# Designing a minibinder for a Spirochaetota cupin

The target is a cupin type-2 domain-containing protein from Spirochaetota, possibly one domain of the full protein.

Target sequence: MDYSINENDVPWTPHPTGLDGVEMKKLRSKENGTFQESIALVKIERGALVPSHIHQKEDDNLYILAGSGKMKVADKLYELKKGVQITVPAGIQHEIFDITEELLIYDVFAPGTF

Starting minibinder: NISSKKLGKYAANWAFYYGPESLKILLVNNLGEEDGAEAFVRVMKIVERMGEPKSPEERQALYDAIAKEIEEIRASR

Modelled complex:
Amino acid sequence: MDYSINENDVPWTPHPTGLDGVEMKKLRSKENGTFQESIALVKIERGALVPSHIHQKEDDNLYILAGSGKMKVADKLYELKKGVQITVPAGIQHEIFDITEELLIYDVFAPGTF
Amino acid sequence: NISSKKLGKYAANWAFYYGPESLKILLVNNLGEEDGAEAFVRVMKIVERMGEPKSPEERQALYDAIAKEIEEIRASR
């Protein structure tokens, strides 16, 4: 197992949801020996929408590296911008919308999902 | 606003990536409570029958099957 990974060596791929304008880099997964968490970069282009959804068993931890948008978590609304961290517990509905500048997100799922 | 083709693709991928509760949320939000609940039942039957796709061809067949059911539900209104 290599304990280090450079994101520049990881290609952007379409997000597994098939959502238009959403891409993913898998940084840590069960493929490289990380079983406790899944770690990805997620890129959401301006004007895209991530419709409301839940993660049944895992927390979704987002850290906004760049961009601008809004996120609804349950009945609460948050502005997304560089430095914002959001934890969405398992079972809690959330959606991302009003993306006015492309979002770059450091995304951690615990326990791991991929 | 979302086309049946696009919603079919999302529903297929969401059934396996997020699971059935998110699939239901997606369908209800896009089709309304009654039609969304009906679509959920039909989509789950298709997913159970066809399984997780293992090729691009199987994936497209799954997308097409789900899109057809959504279109049928929309056309019945």

All structures and binding effects described here are predicted by computation, not measured.

## Binder helices 4 and 2

What does Q60E do in the binder's fourth helix?

Result: The replacement is computed to be neutral, so the starting design remains the parent sequence, the best so far and the basis for the next candidate. Neither glutamine nor glutamate makes lasting contact with the target here. Binder Glu21 gains a contact with target Gln56, without evident benefit.

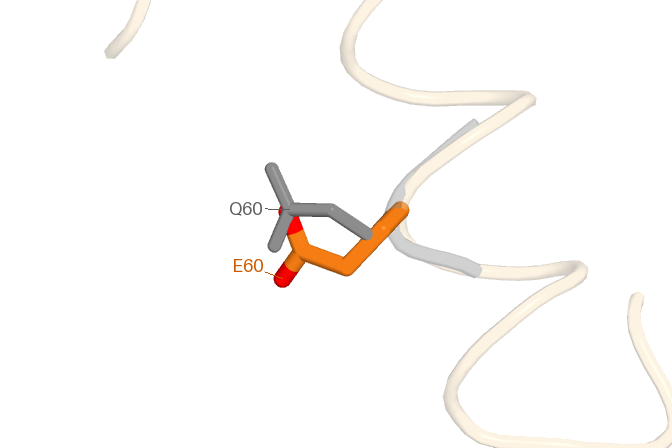
Q60E has no target residue near enough to draw; close-ups show the old side chain in gray, the new one in orange and target residues in blue. Each close-up shows one of several predicted models, with close polar atoms joined by dashes; the text follows the consensus of the predictions, so the two can differ.

Does I25L, which moves a side-chain branch in helix 2, matter?

Result: The candidate is about as likely to bind as the parent sequence, by the model, and is not kept. Isoleucine rests against target Ser52 and Gln93, while leucine meets His53, Ile54 and Gln93. Binder Glu21 again reaches target Gln56. Either hydrophobic shape seems acceptable.

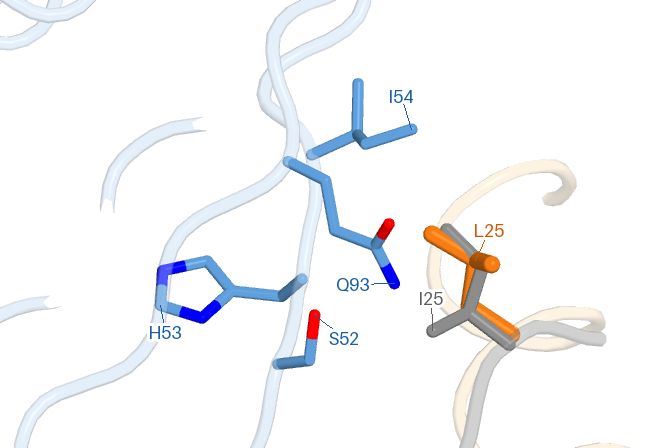
I25L with target Ser52, His53, Ile54 and Gln93.

What happens when E21Q removes a negative charge from the same helix?

Result: Predicted binding is essentially unchanged, and the parent sequence stays. Both side chains lie against target Ile54, a contact that should need no charge.

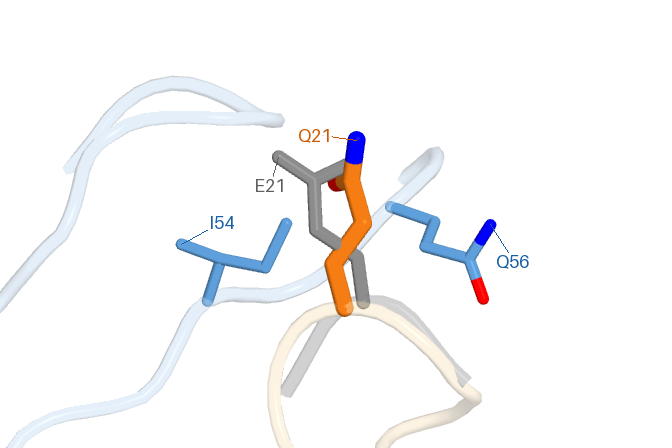
E21Q beside target Ile54 and Gln56.

## Along binder helices 1 and 2

How does N13W fare in helix 1?

Result: It is predicted to impair binding and is dropped. Binder Asn13 touches target Thr17 and hydrogen-bonds to its backbone. With tryptophan, the model cannot place the binder reliably, perhaps because the large ring does not fit where a compact amide does.

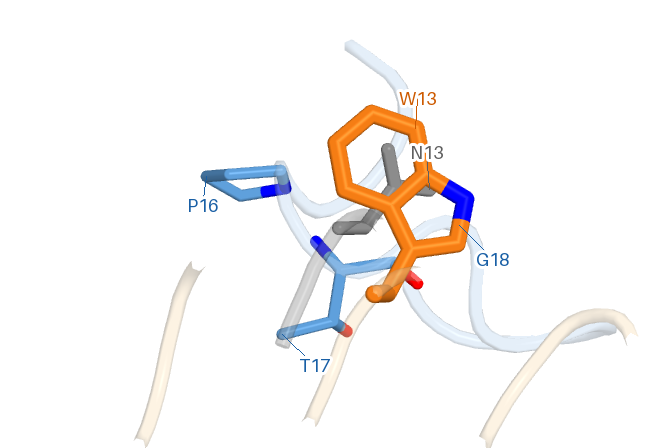
N13W with target Pro16, Thr17 and Gly18.

What is the effect of K6H, earlier in that helix?

Result: The replacement is computed to be neutral and is not adopted. Binder Lys6 forms a salt bridge with target Asp20, which histidine only grazes. The bridge may be dispensable because binder Lys9 also pairs with that aspartate.

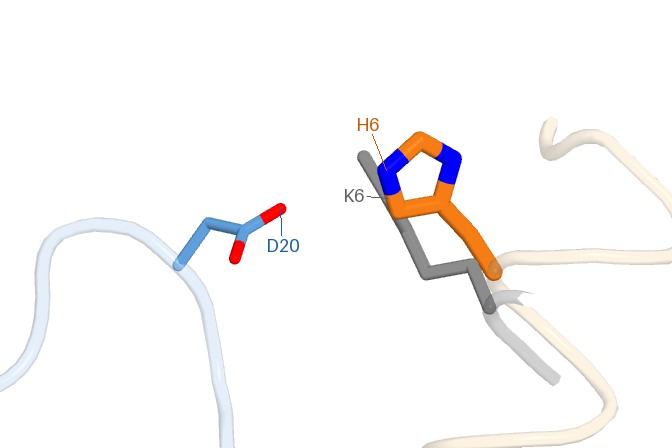
K6H beside target Asp20.

And Y18T, at the far end of helix 1?

Result: By the model, binding is about as likely as before, so tyrosine stays. Its ring contacts target Thr17, His53 and His55, with a hydrogen bond to His53, whereas threonine just brushes Thr17 and Ile54. Binder Asn13 also loses its backbone hydrogen bond. However, binder Tyr10 and Trp14 gain bonds to the backbone of target Asp20 and Thr17, respectively, which may compensate.

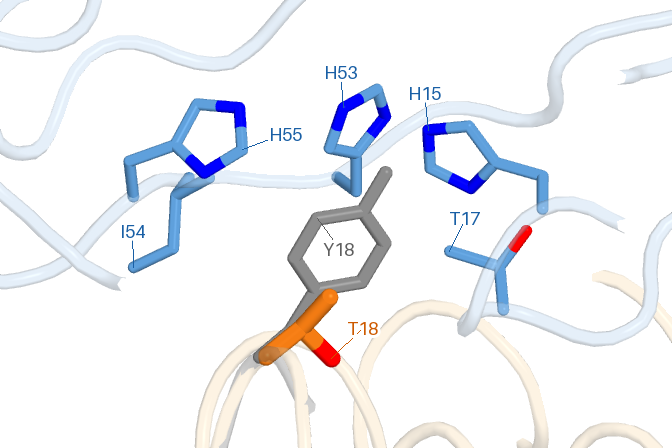
Y18T with target Thr17, His53, Ile54 and His55.

What follows from making helix 2 more polar with L26Q?

Result: This candidate is less likely to bind, by the model, and is set aside. Binder Leu26 makes only slight contact with target Pro51, yet glutamine leaves the complex without a dependable predicted arrangement. That small contact hardly explains the result; leucine may help support the binder's own fold.

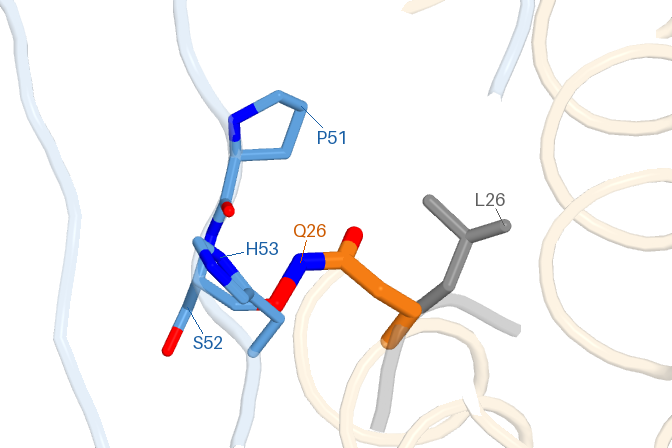
L26Q near target Pro51, Ser52 and His53.

How does W14F, an exchange of aromatic rings in helix 1, turn out?

Result: It is predicted to improve binding greatly, and the candidate becomes the parent sequence. Tryptophan touches target Thr17, Leu19, Pro51, Ser52 and His53. Phenylalanine keeps only the first three, while binder Tyr10 gains a hydrogen bond to the backbone of target Asp20. The smaller, wholly nonpolar ring may seat better on this largely hydrophobic patch, so fit can matter more than the extent of contact.

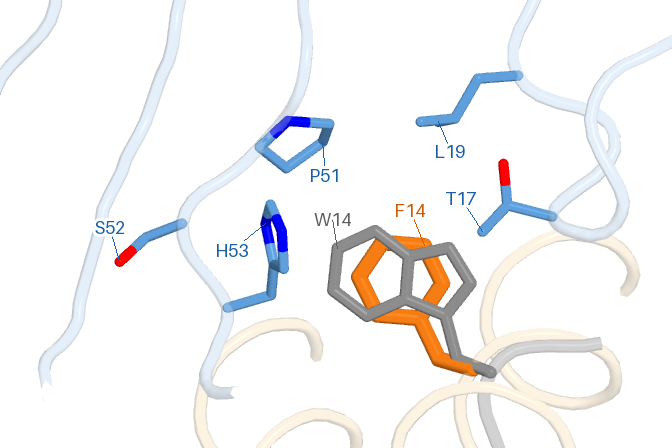
W14F with target Thr17, Leu19, Pro51, Ser52 and His53.

What does N13R do next door?

Result: The replacement is computed to be unfavorable and is discarded. Arginine touches target Thr17 and Gly18, but its hydrogen bond goes to the backbone of Pro16 instead of Thr17. Together with N13W, this suggests that the site prefers a short side chain able to bond to Thr17.

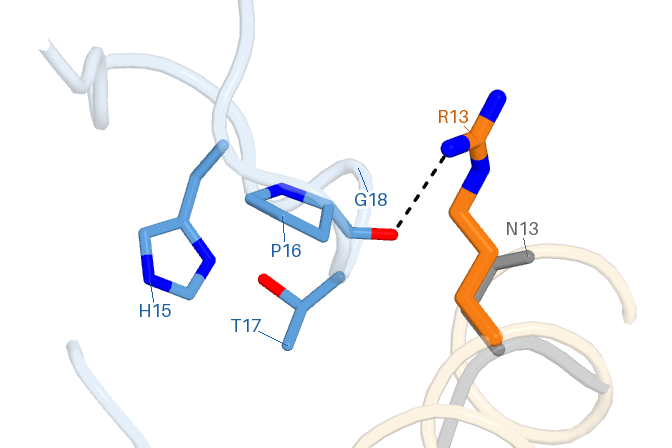
N13R with target Pro16, Thr17 and Gly18.

What if F14T puts a small polar residue at binder position 14?

Result: The candidate is far less likely to bind, by the model, so phenylalanine stays. No trustworthy arrangement of the complex emerges. Threonine is probably too small and polar to cover target Thr17, Leu19 and Pro51 as either phenylalanine or tryptophan does.

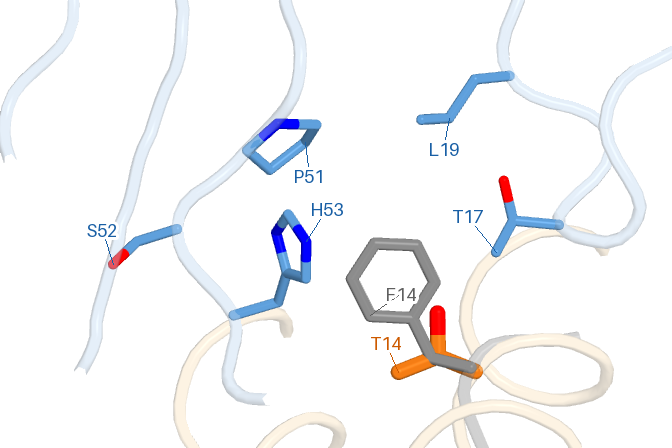
F14T with target Thr17, Leu19 and Pro51.

## The binder's loops

How does G19N affect the loop between helices 1 and 2?

Result: It is predicted to improve binding and joins W14F in the parent sequence. Glycine has no persistent target contact, whereas asparagine hydrogen-bonds to the backbone of target Ile54 and lies against Gln56. This new polar attachment seems to outweigh a lost contact between binder Ile25 and target Ile54.

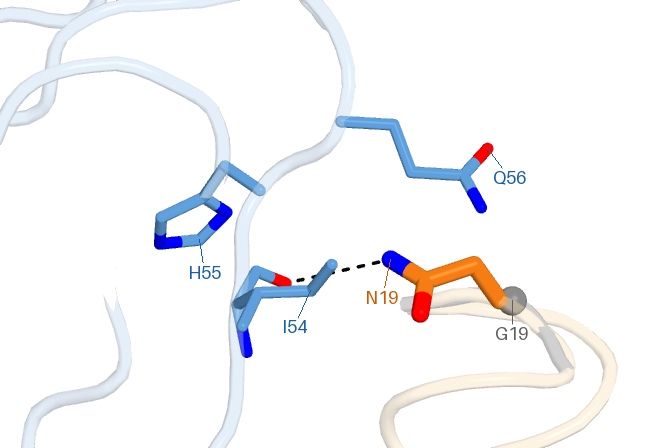
G19N with target Ile54, His55 and Gln56.

What about I2F, near the binder's N-terminus?

Result: The replacement is computed to be favorable and is also carried forward. Isoleucine makes no stable target contact, but phenylalanine reaches target Leu49 and Pro51, plausibly extending the hydrophobic area covered by binder Phe14. Around target Asp20, binder Tyr10 gains another hydrogen bond, while binder Lys6 loses some packing but keeps its salt bridge.

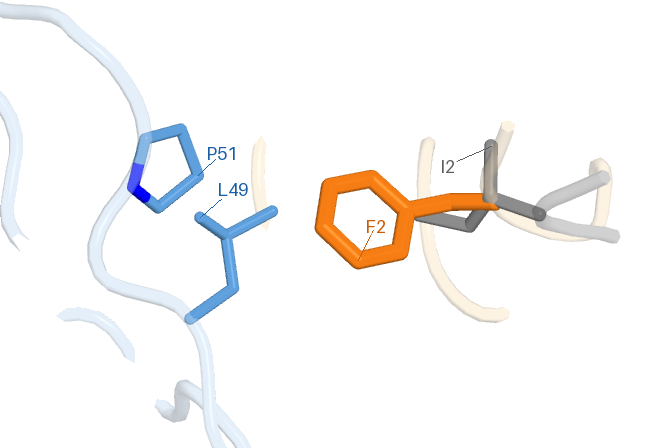
I2F beside target Leu49 and Pro51.

## The helical face of the binder

What happens when Y10R adds a positive charge to helix 1?

Result: It is predicted to impair binding severely and is not kept. Binder Tyr10 lies over target Gly18 and Leu19 and hydrogen-bonds to both the backbone and side chain of Asp20. Arginine still touches Leu19, bonds to the Gly18 backbone and forms a salt bridge with Asp20. But its neighbors lose contacts: binder Phe2 with target Pro51, binder Phe14 with target Leu19, and binder Lys9 with the target Gly18 backbone. The charge pair apparently cannot replace a ring that helps seat the surrounding residues.

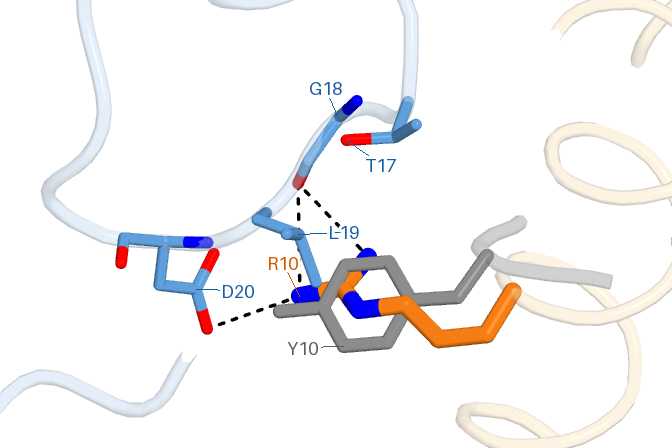
Y10R with target Gly18, Leu19 and Asp20.

How does Y17N fare further along the helix?

Result: By the model, the candidate is less likely to bind, and the parent sequence stands. Tyrosine spans target His15, Pro16 and Thr17, while asparagine meets only Pro16, bonding to its backbone. Binder Lys9 and Tyr18 pick up contacts with target Gly18 and His15, respectively, but binder Phe14 loses target Leu19 and Pro51. The broad ring probably helps hold the helix in position.

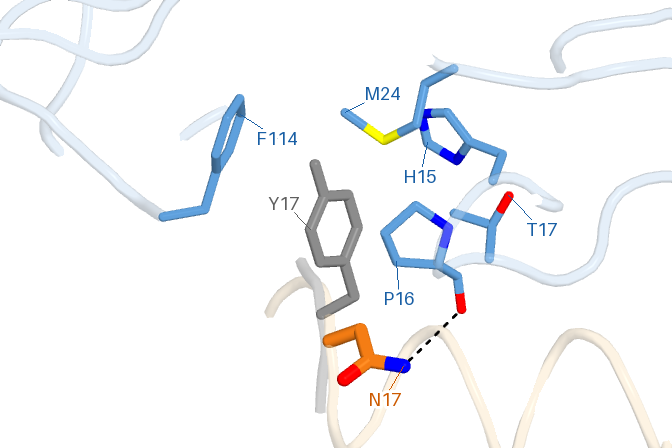
Y17N with target His15, Pro16 and Thr17.

Does K6Q, which swaps a charge for an amide, make a difference?

Result: The computed effect is neutral, and lysine stays. Like histidine earlier, glutamine gives up the salt bridge and scarcely contacts target Asp20, further suggesting that this bridge is optional.

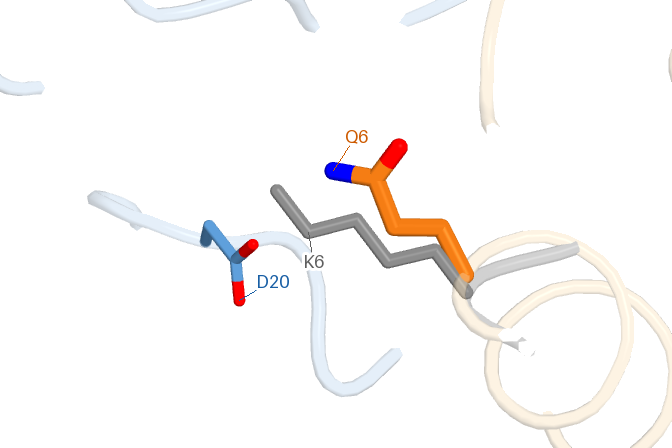
K6Q beside target Asp20.

What comes of N29L, a hydrophobic replacement in helix 2?

Result: It is computed to be unfavorable and is left behind. Asparagine and leucine both merely skim target Ser52, so the contacts do not explain the difference.

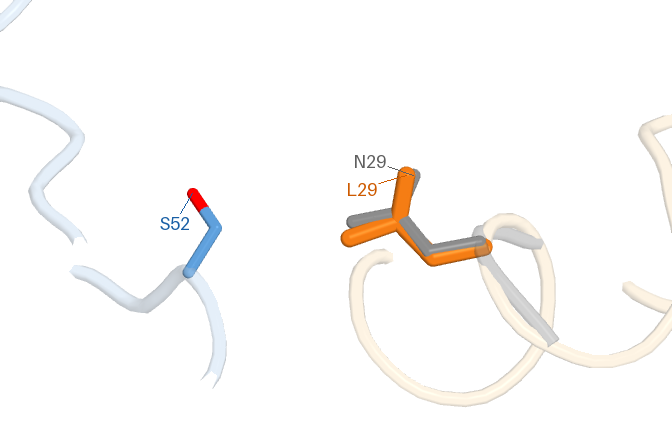
N29L near target Ser52.

How does Y10T, with its smaller hydroxyl-bearing side chain, compare?

Result: The replacement is predicted to impair binding, though less than Y10R, and is dropped. Threonine only brushes target Thr17 and Leu19 and makes neither of tyrosine's hydrogen bonds to Asp20. Binder Lys9 gains packing against target Gly18 but loses its backbone bond there and its salt bridge to Asp20. Both replacements at position 10 point to the value of tyrosine's ring and reach.

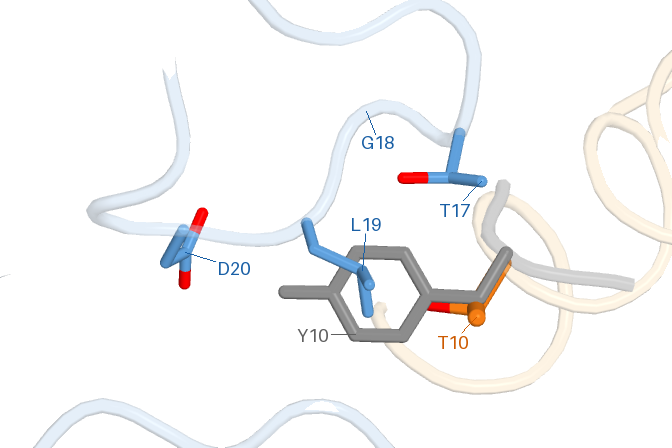
Y10T with target Thr17, Gly18, Leu19 and Asp20.

What does a different ring do in F14H?

Result: This candidate is less likely to bind, by the model, so phenylalanine is retained. Histidine keeps contact with target Thr17 but loses Leu19 and Pro51. Aromatic character alone seems insufficient: the patch appears to prefer a hydrophobic ring, with phenylalanine fitting better than the bulkier tryptophan.

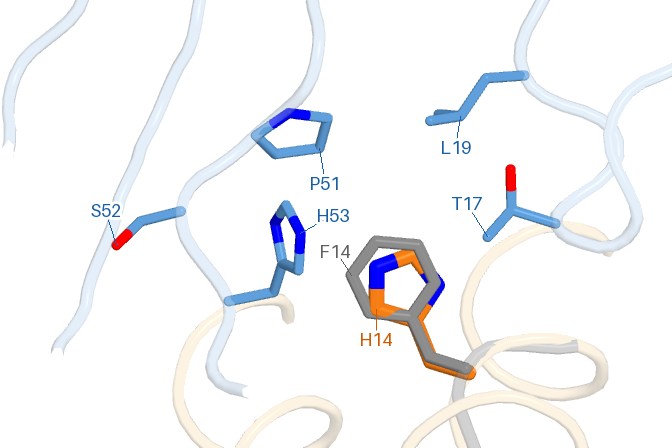
F14H with target Thr17, Leu19 and Pro51.

What is the effect of S22N, near the start of helix 2?

Result: It is computed to be strongly unfavorable, and serine stays. Asparagine preserves serine's contact with target His53 and its hydrogen bond to the Ile54 backbone, and adds packing against Ile54. Yet binder Phe14 loses target Leu19 and Pro51, and binder Tyr18 loses target His55. The larger side chain may wedge the surfaces apart.

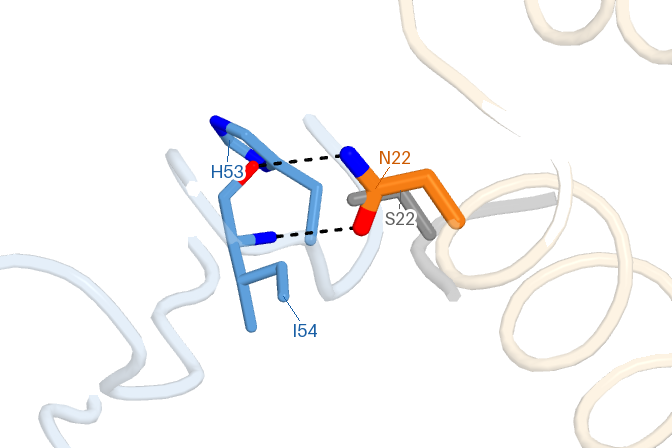
S22N with target His53 and Ile54.

## The whole interface

The best design carries I2F/W14F/G19N. It is far more likely to bind than the starting design, by the model, and its interface is predicted with confidence.

Final minibinder: NFSSKKLGKYAANFAFYYNPESLKILLVNNLGEEDGAEAFVRVMKIVERMGEPKSPEERQALYDAIAKEIEEIRASR

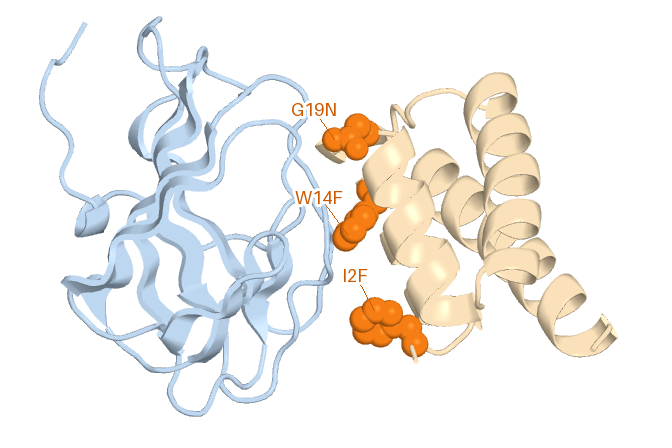
The final complex, with the target in pale blue, the binder in pale orange and side chains that differ from the start as orange spheres.

The predictions favor hydrophobic rings over the target's nonpolar loop residues. Binder Phe14 covers target Thr17, Leu19 and Pro51, and binder Phe2 extends that coverage to target Leu49. Beside them, binder Tyr10 combines packing against target Gly18 and Leu19 with hydrogen bonds to Asp20, while binder Tyr17 spans target His15 through Thr17.

Where the target offers backbone hydrogen bonds, the predictions favor compact polar side chains: binder Asn13 for target Thr17, and binder Asn19 and Ser22 for target Ile54. They also favor keeping binder Leu26 and Asn29, for less clear reasons. Binder positions 6, 18, 21, 25 and 60 tolerate the replacements tried.

By the model, the changes to avoid are added bulk at binder positions 13 and 22, and small, polar or charged substitutes for the rings at 10, 14 and 17. A new salt bridge or hydrogen bond is not expected to help if it comes at the cost of the neighboring hydrophobic contacts.